Target, a phage tail assembly chaperone-like domain-containing protein: MFASKSTRGFYDAEIHGVSLIPDDAIEISAEYHAELLAGESEGKIITWRDDGLPVLVDPPPPSDEVLAAVERAWRDQRLSETDGVVARHRDEQEEGSEATLAARQYSELQAYRRALRNWPESGEFPLIDHRPAAPPWLAEQTQ

Starting design, a 69-residue minibinder: GRYSEEFFRRIRERFVPYMRREGDEPSLRRFFRFLVRVAREDPEAARRIEKLVQLMPRPLREIYEEVAQ

The two are predicted to dock like this:
């Protein structure tokens, strides 16, 4: 079979016919083509050398824009997960019911949510190691 | 199979302009929706279409997979 840098595609003489194979195409084995596709399914990228040979390479690291988008989605999810805890506390206060959270715990939750809202404006954004830390007790309330 | 060799020859010829970047995306998606329907109706056609799809550049293969879901 054949690989064509100009089309970044593959051609088989029995499938496409010889007349449809681009002039720049070079011969490769069917096994080599299968290896390229397997590498792509594992997250590698096919790149085309100057001599026309397709090869597998590691993908480039994510752009700053992609990293920022990931961190905004993480922040939004954390706020969404804690919305119910805030609502429950407010309902309990309004009803005069026994509170699930101590007043200090609620204050810590509100401080955490404030840090989440401000995360994109932080000087450490979008560095994952600098994400606002959740209060340790919060995991028992949101899962 | 339900489809003739002439049918598959015409299908192969229709892939080539898109591999050469000579088609438009709406036409490509209509062609792929047709291929997905053919593949669902006939297992022999499904195997032959899959071989053609595997030979396409990655951006086109991703469009086919999107249409086929």
């Amino acid at each position: 079979m054949f690989a064509s840098k100009s089309t970044r595609g593959f051609y088989d003489a029995e499938i496409h016919g010889v007349s449809l194979i681009p002039d720049d195409a070079i011969e490769i084995s069917a096994e080599y083509h299968a290896e390229l596709l397997a590498g792509e399914s594992e997250g590698k990228i096919i790149t085309w050398r100057d001599d026309g040979l397709p090869v597998l390479v590691d993908p480039p690291p994510p752009s700053d824009e992609v990293l920022a988008a990931v961190e905004r989605a993480w922040r939004d999810q954390r706020l969404s997960e804690t919305d119910g805890v805030v609502a429950r506390h407010r309902d309990e206060q309004e009803e005069g019911s026994e509170a699930t959270l101590a007043a200090r715990q609620y204050s810590e939750l509100q401080a955490y949510r404030r840090a989440l809202r401000n995360w994109p404006e932080s000087g450490e954004f979008p560095l994952i190691d600098h994400r606002p830390a959740a209060p340790p007790w919060l995991a028992e309330q949101t899962q | 199979g339900r489809y003739s060799e002439e049918f598959f020859r015409r299908i192969r010829e229709r892939f080539v302009p898109y591999m050469r970047r000579e088609g438009d995306e709406p036409s490509l998606r209509r062609f792929f929706r047709f291929l997905v329907r053919v593949a669902r109706e006939d297992p022999e056609a499904a195997r032959r279409i899959e071989k053609l799809v595997q030979l396409m550049p990655r951006p086109l293969r991703e469009i086919y997979e999107e249409v086929a879901q």

The site combines target residues from strands (Arg8 to Tyr11), helices (Ile15, His16, Leu20, His33, Leu37 and Glu40) and neighbouring loops. From binder helix 1, Arg12 and Arg20 hydrogen-bond to the target backbone, while Val16 and Met19 rest on target Leu20 and Tyr11, respectively. Binder helix 3 contributes Leu52, Gln54 and Leu55, and the following loop lays Pro57 against target Arg8 and Gly9. From binder helix 4, Arg58 and Arg61 meet target Glu40.

Every structure and binding outcome here comes from computation, not measurement. Each variant is made from, and compared with, the best design so far, called the template.

Predicted binding after swapping binder Gln54 to Leu and Leu55 to Val is much weaker. In the template, Gln54 lies against target Leu37 and hydrogen-bonds through its backbone to His33. Leu55 nestles among target Phe10, Ile15 and His16, with a backbone hydrogen bond to Phe10. The variant cannot be placed reliably on the target. The shorter, branched valine may fill that space poorly, but the two swaps are not separated here.

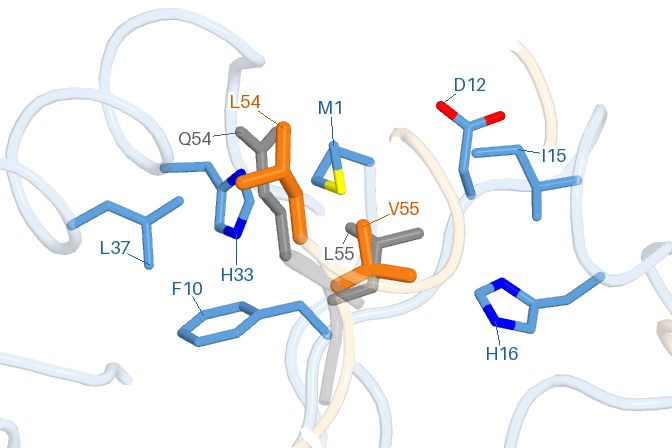
Binder Gln54 to Leu and Leu55 to Val near target Phe10, Ile15, His16, His33 and Leu37, with old side chains in gray, new ones in orange and target residues in blue. The close-ups each come from a single predicted structure, whose polar contacts are dashed; the text goes by what most predictions agree on, which may be fewer bonds.

Assuming the binder acquires Tyr18 to Ala, the complex is expected to be about as stable as before. Neither residue at this helix 1 position keeps a steady contact with the target, so the aromatic ring appears dispensable. The template is unchanged.

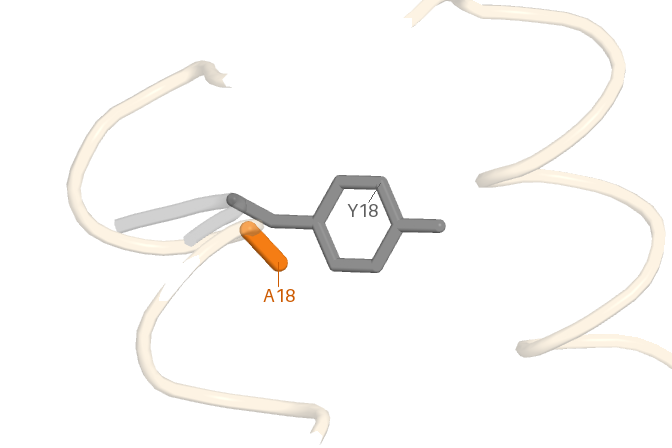
Binder Tyr18 to Ala, with no target residue close enough to draw.

The modelled complex bearing binder Lys51 to Arg is likely no different in strength from the template's. The helix 3 lysine only grazes target Ile15, and arginine keeps the charge without finding a lasting partner. Little is lost or gained, and Lys51 stays.

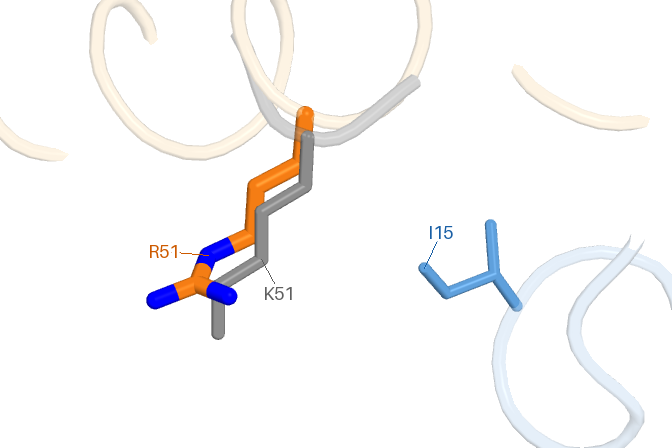
Binder Lys51 to Arg beside target Ile15.

Swapping binder Glu13 to Trp and Arg61 to Phe pushes predicted binding sharply downward. In the template, Glu13 of helix 1 just brushes target Leu20, whereas Arg61 forms a salt bridge with target Glu40. The variant has no dependable bound model. Phenylalanine cannot supply the charge pairing, which is a plausible cause, although the bulky tryptophan may also interfere.

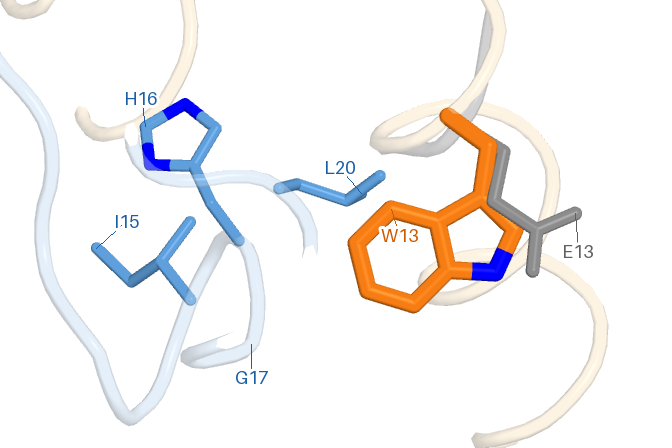
Binder Glu13 to Trp, laid onto the template's pose, near target Ile15, His16, Gly17 and Leu20.

Owing to binder Arg20 to Phe and Arg58 to Tyr, the complex is predicted to weaken greatly. Arg20 hydrogen-bonds to the backbone of target Leu20 in the template, and Arg58 lies against target Glu40. Where the variant sits is uncertain. Rigid, uncharged rings may suit these polar partners poorly, but neither swap can be blamed alone.

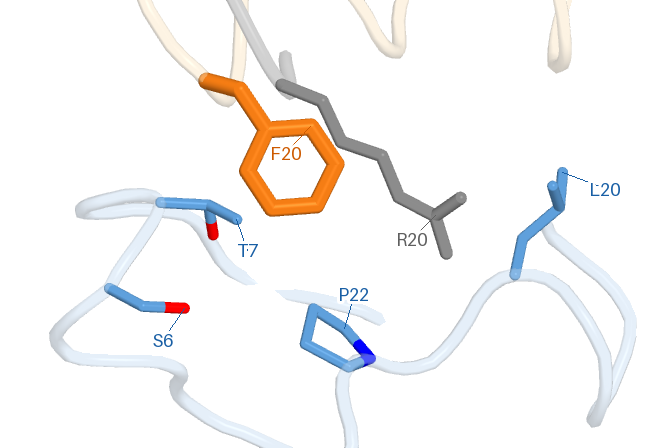
Binder Arg20 to Phe near target Ser6, Thr7, Leu20 and Pro22.

Computed binding after binder Arg58 to Lys is about the same. Lysine leans on target Glu40 as arginine does, suggesting that these long, positive side chains are interchangeable here. The starting design remains the template.

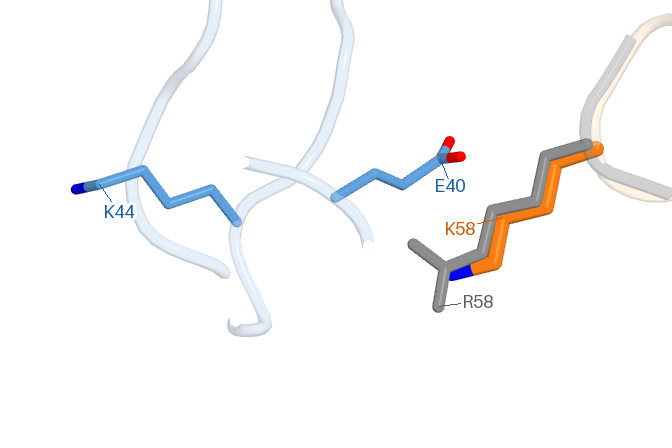
Binder Arg58 to Lys near target Glu40 and Lys44.

If the binder acquires Gln54 to Ser and Arg61 to Gln, the complex is expected to be far less stable. No trustworthy bound arrangement emerges, so the explanation rests on the old contacts. Serine offers less surface to target Leu37, and neutral glutamine cannot form a salt bridge with target Glu40. Either loss, or both, could be responsible.

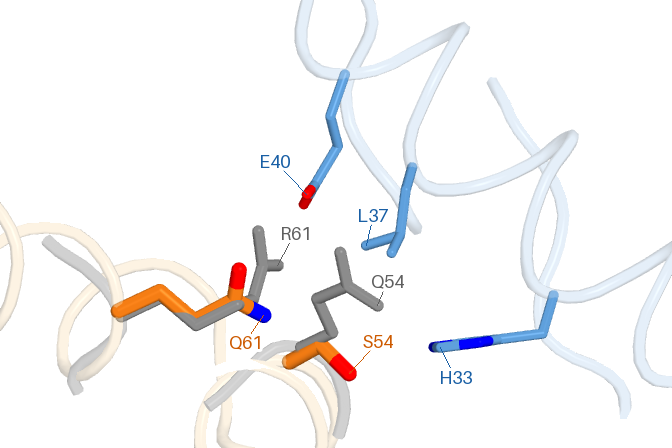
Binder Gln54 to Ser and Arg61 to Gln, laid onto the template's pose, near target His33, Leu37 and Glu40.

The complex formed with the binder bearing Tyr18 to Ala and Gln54 to Leu is predicted to be about as tight as the template's, and neither swap is kept. Ala18 again has no steady partner. Leu54 preserves both the packing against target Leu37 and the hydrogen bond to target His33, which uses the binder's backbone. This tolerance points to Leu55 to Val as the likelier source of the first variant's loss.

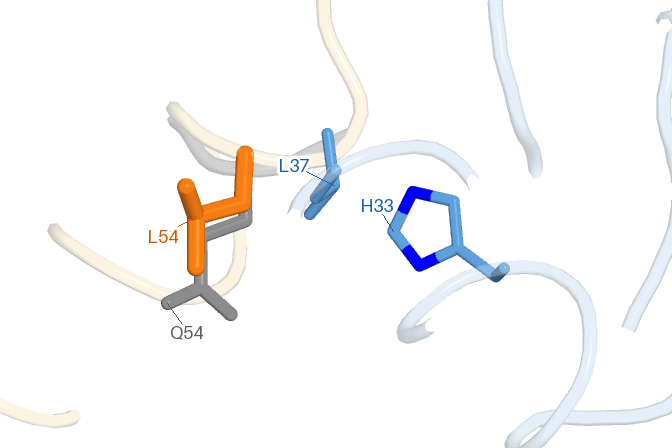
Binder Gln54 to Leu beside target His33 and Leu37.

Together, binder Lys51 to Leu and Leu52 to Ile push predicted binding downward. In the template, Leu52 rests on target Ile15, which Lys51 only skims. The variant's placement is too uncertain to give new contacts. Isoleucine branches nearer the backbone and may fit this spot less well, although removing the lysine's charge could also matter.

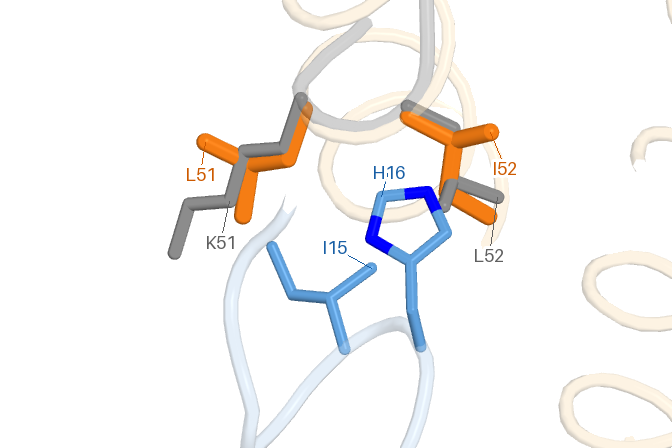
Binder Lys51 to Leu and Leu52 to Ile near target Ile15 and His16.

Owing to binder Arg58 to Ser and Glu65 to Arg, the modelled complex strengthens, and this variant becomes the template. Ser58 hydrogen-bonds to target Glu40, where arginine merely lay against it, and binder Arg61 gains contact with target Leu37. Position 65, also in helix 4, has no steady target contact before or after. A short hydroxyl side chain meeting the carboxylate is the more direct explanation, though Arg65 may contribute.

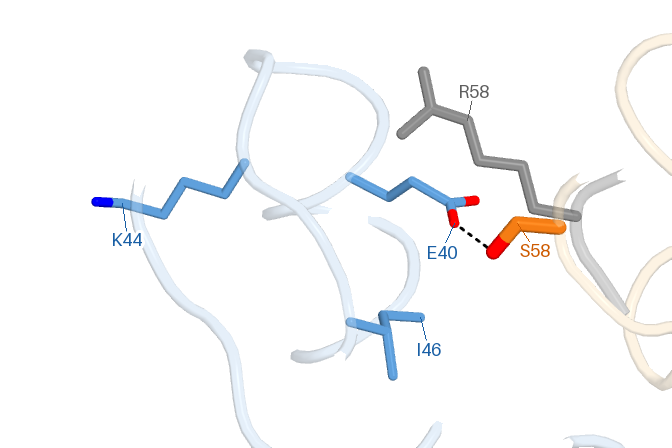
Binder Arg58 to Ser near target Glu40, Lys44 and Ile46.

Predicted binding after binder Val16 to Met and Arg61 to Ser is weaker. Met16 still sits against target Leu20, but Ser61 loses both the salt bridge to target Glu40 and the contact with Leu37. The contacts therefore implicate position 61, in line with the earlier variants lacking this arginine, although each also carries a second swap.

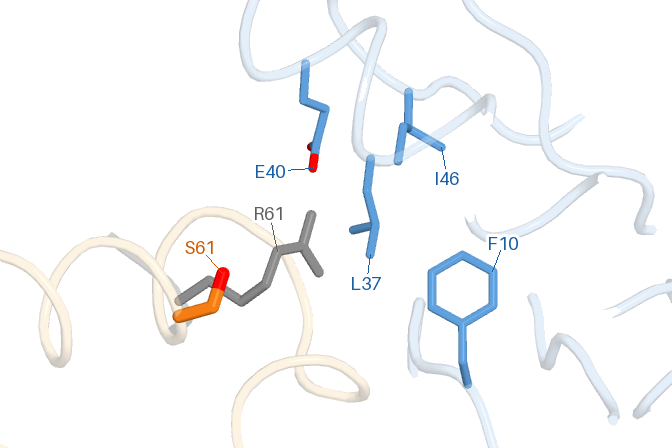
Binder Arg61 to Ser near target Phe10, Leu37, Glu40 and Ile46.

Assuming the binder acquires Asp24 to Ser and Gln54 to Leu, the complex is expected to be more stable, and both swaps enter the template. Loop position 24 has no steady target contact in either form. Leu54 retains the contacts with target His33 and Leu37, while binder Arg61 no longer rests on Leu37. Leucine may be a good nonpolar partner for that residue, but it brought no gain alongside Ala18. Ser24 or the altered helix 4 may thus be involved, and the contacts do not settle the cause.

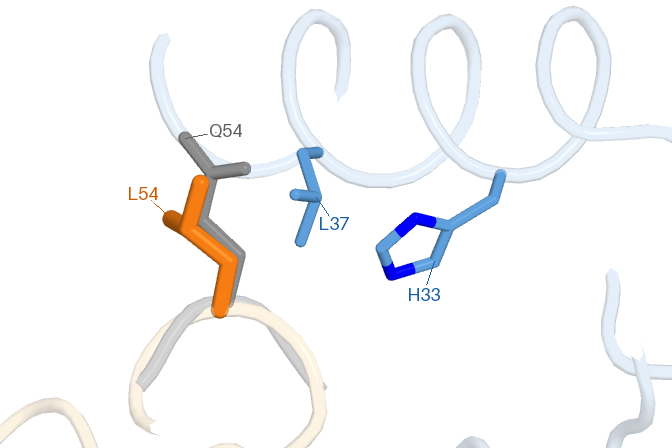
Binder Gln54 to Leu with target His33 and Leu37.

The modelled complex bearing binder Ser58 to Arg is likely looser than the template's. The hydrogen bond to target Glu40 reverts to simple packing, and a new contact between binder Met19 and target Gly9 does not compensate. Because Arg65 stays in place, this reversal isolates position 58 and supports a benefit from serine itself, which is retained.

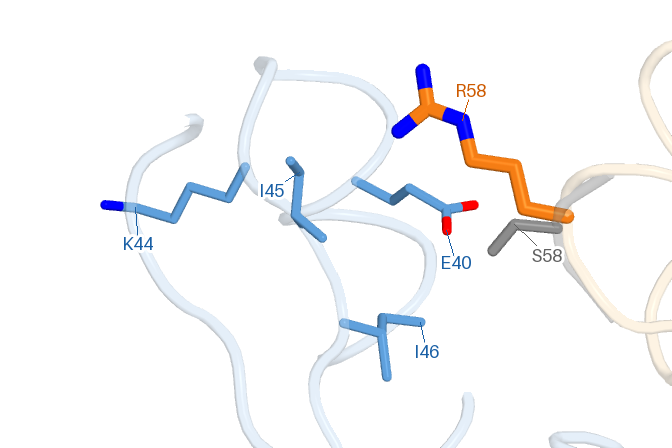
Binder Ser58 to Arg near target Glu40, Lys44, Ile45 and Ile46.

Swapping binder Pro17 to Arg pushes predicted binding upward, and the variant becomes the template. Neither residue steadily touches the target, but contacts change nearby in helix 1. Binder Val16 adds target Tyr11 and His16, and binder Arg12 shifts its packing from target Ile15 to His16. Proline interrupts a helix's backbone hydrogen bonding, so its removal may let this helix settle more closely on the target.

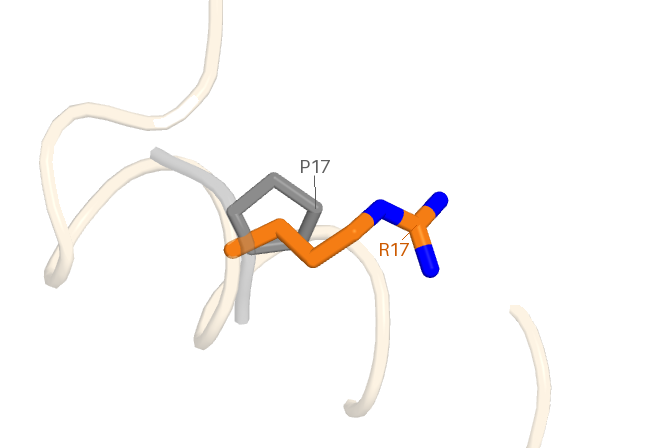
Binder Pro17 to Arg, with no target residue close enough to draw.

With binder Arg47 to Glu, the complex is predicted to hold about as well as before. This helix 3 position has no lasting target contact with either charge, which probably explains the indifference. The template keeps Arg47.

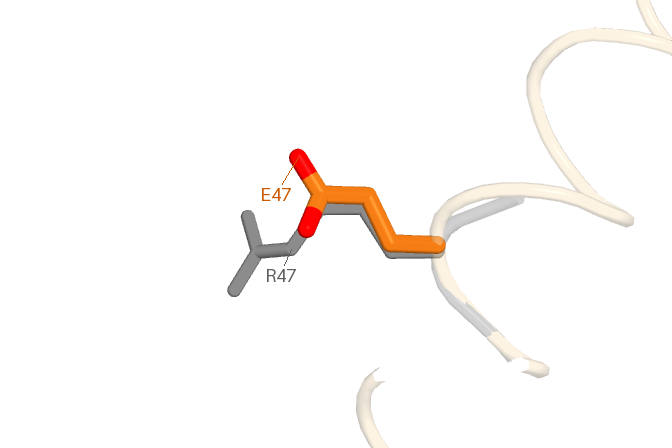
Binder Arg47 to Glu, with no target residue close enough to draw.

Computed binding after binder Val16 to Thr and Leu54 to Gln is much weaker. Val16 fits against target Tyr11, His16 and Leu20, whereas threonine only grazes the latter two. Gln54 keeps the contacts with target His33 and Leu37. Elsewhere, binder Arg21 loses a hydrogen bond to the backbone of target Ser6, and binder Leu52 and Leu55 part from target Ile15 and Met1, respectively, though binder Arg12 regains Ile15. A hydroxyl replacing a methyl in a largely nonpolar patch is the likelier cause, but the swap at 54 may share in the loss.

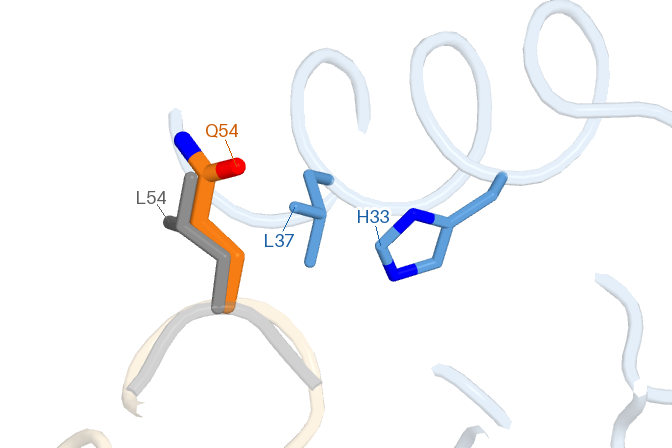
Binder Leu54 to Gln beside target His33 and Leu37.

The best design carries Pro17 to Arg, Asp24 to Ser, Gln54 to Leu, Arg58 to Ser and Glu65 to Arg. It is predicted to bind far better than the starting design, and its interface is modelled with confidence.

Final design: GRYSEEFFRRIRERFVRYMRREGSEPSLRRFFRFLVRVAREDPEAARRIEKLVLLMPSPLREIYREVAQ

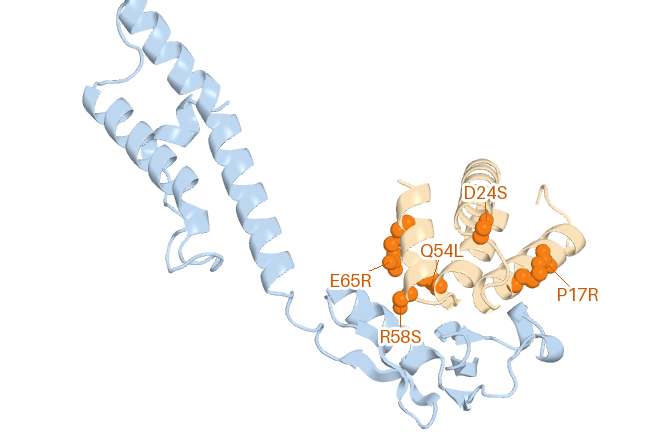
The whole final complex, with the target in pale blue, the binder in pale orange and side chains that differ from the start as orange spheres.

Against this target, the predictions favor a nonpolar centre with polar anchors at its edges. In the centre, binder Val16 and Met19 cover target Gly9, Tyr11, His16 and Leu20. Binder Leu52 and Leu55 meet target Ile15 and His16, with Leu55 also touching Met1 and Phe10 and pairing with the backbone of Phe10. Binder Pro57 lies on target Arg8 and Gly9. Both glutamine and leucine at binder position 54 reach target Leu37, and the best design has leucine. At one edge, target Glu40 is best served by a hydrogen bond from the small Ser58 and a salt bridge from the long, positive Arg61. At the other, binder Arg12 and Arg21 hydrogen-bond to the target backbone.

The predictions also favor arginine over proline at binder position 17, even without a direct contact, and are indifferent to the swaps tried at 18 and 47. They argue against returning Ser58 to arginine. Less firmly, since the evidence comes from paired swaps, they discourage replacing Arg61, putting a polar side chain at 16, exchanging the leucines at 52 and 55 for residues branched near the backbone, and placing aromatic rings at 13, 20 or 58.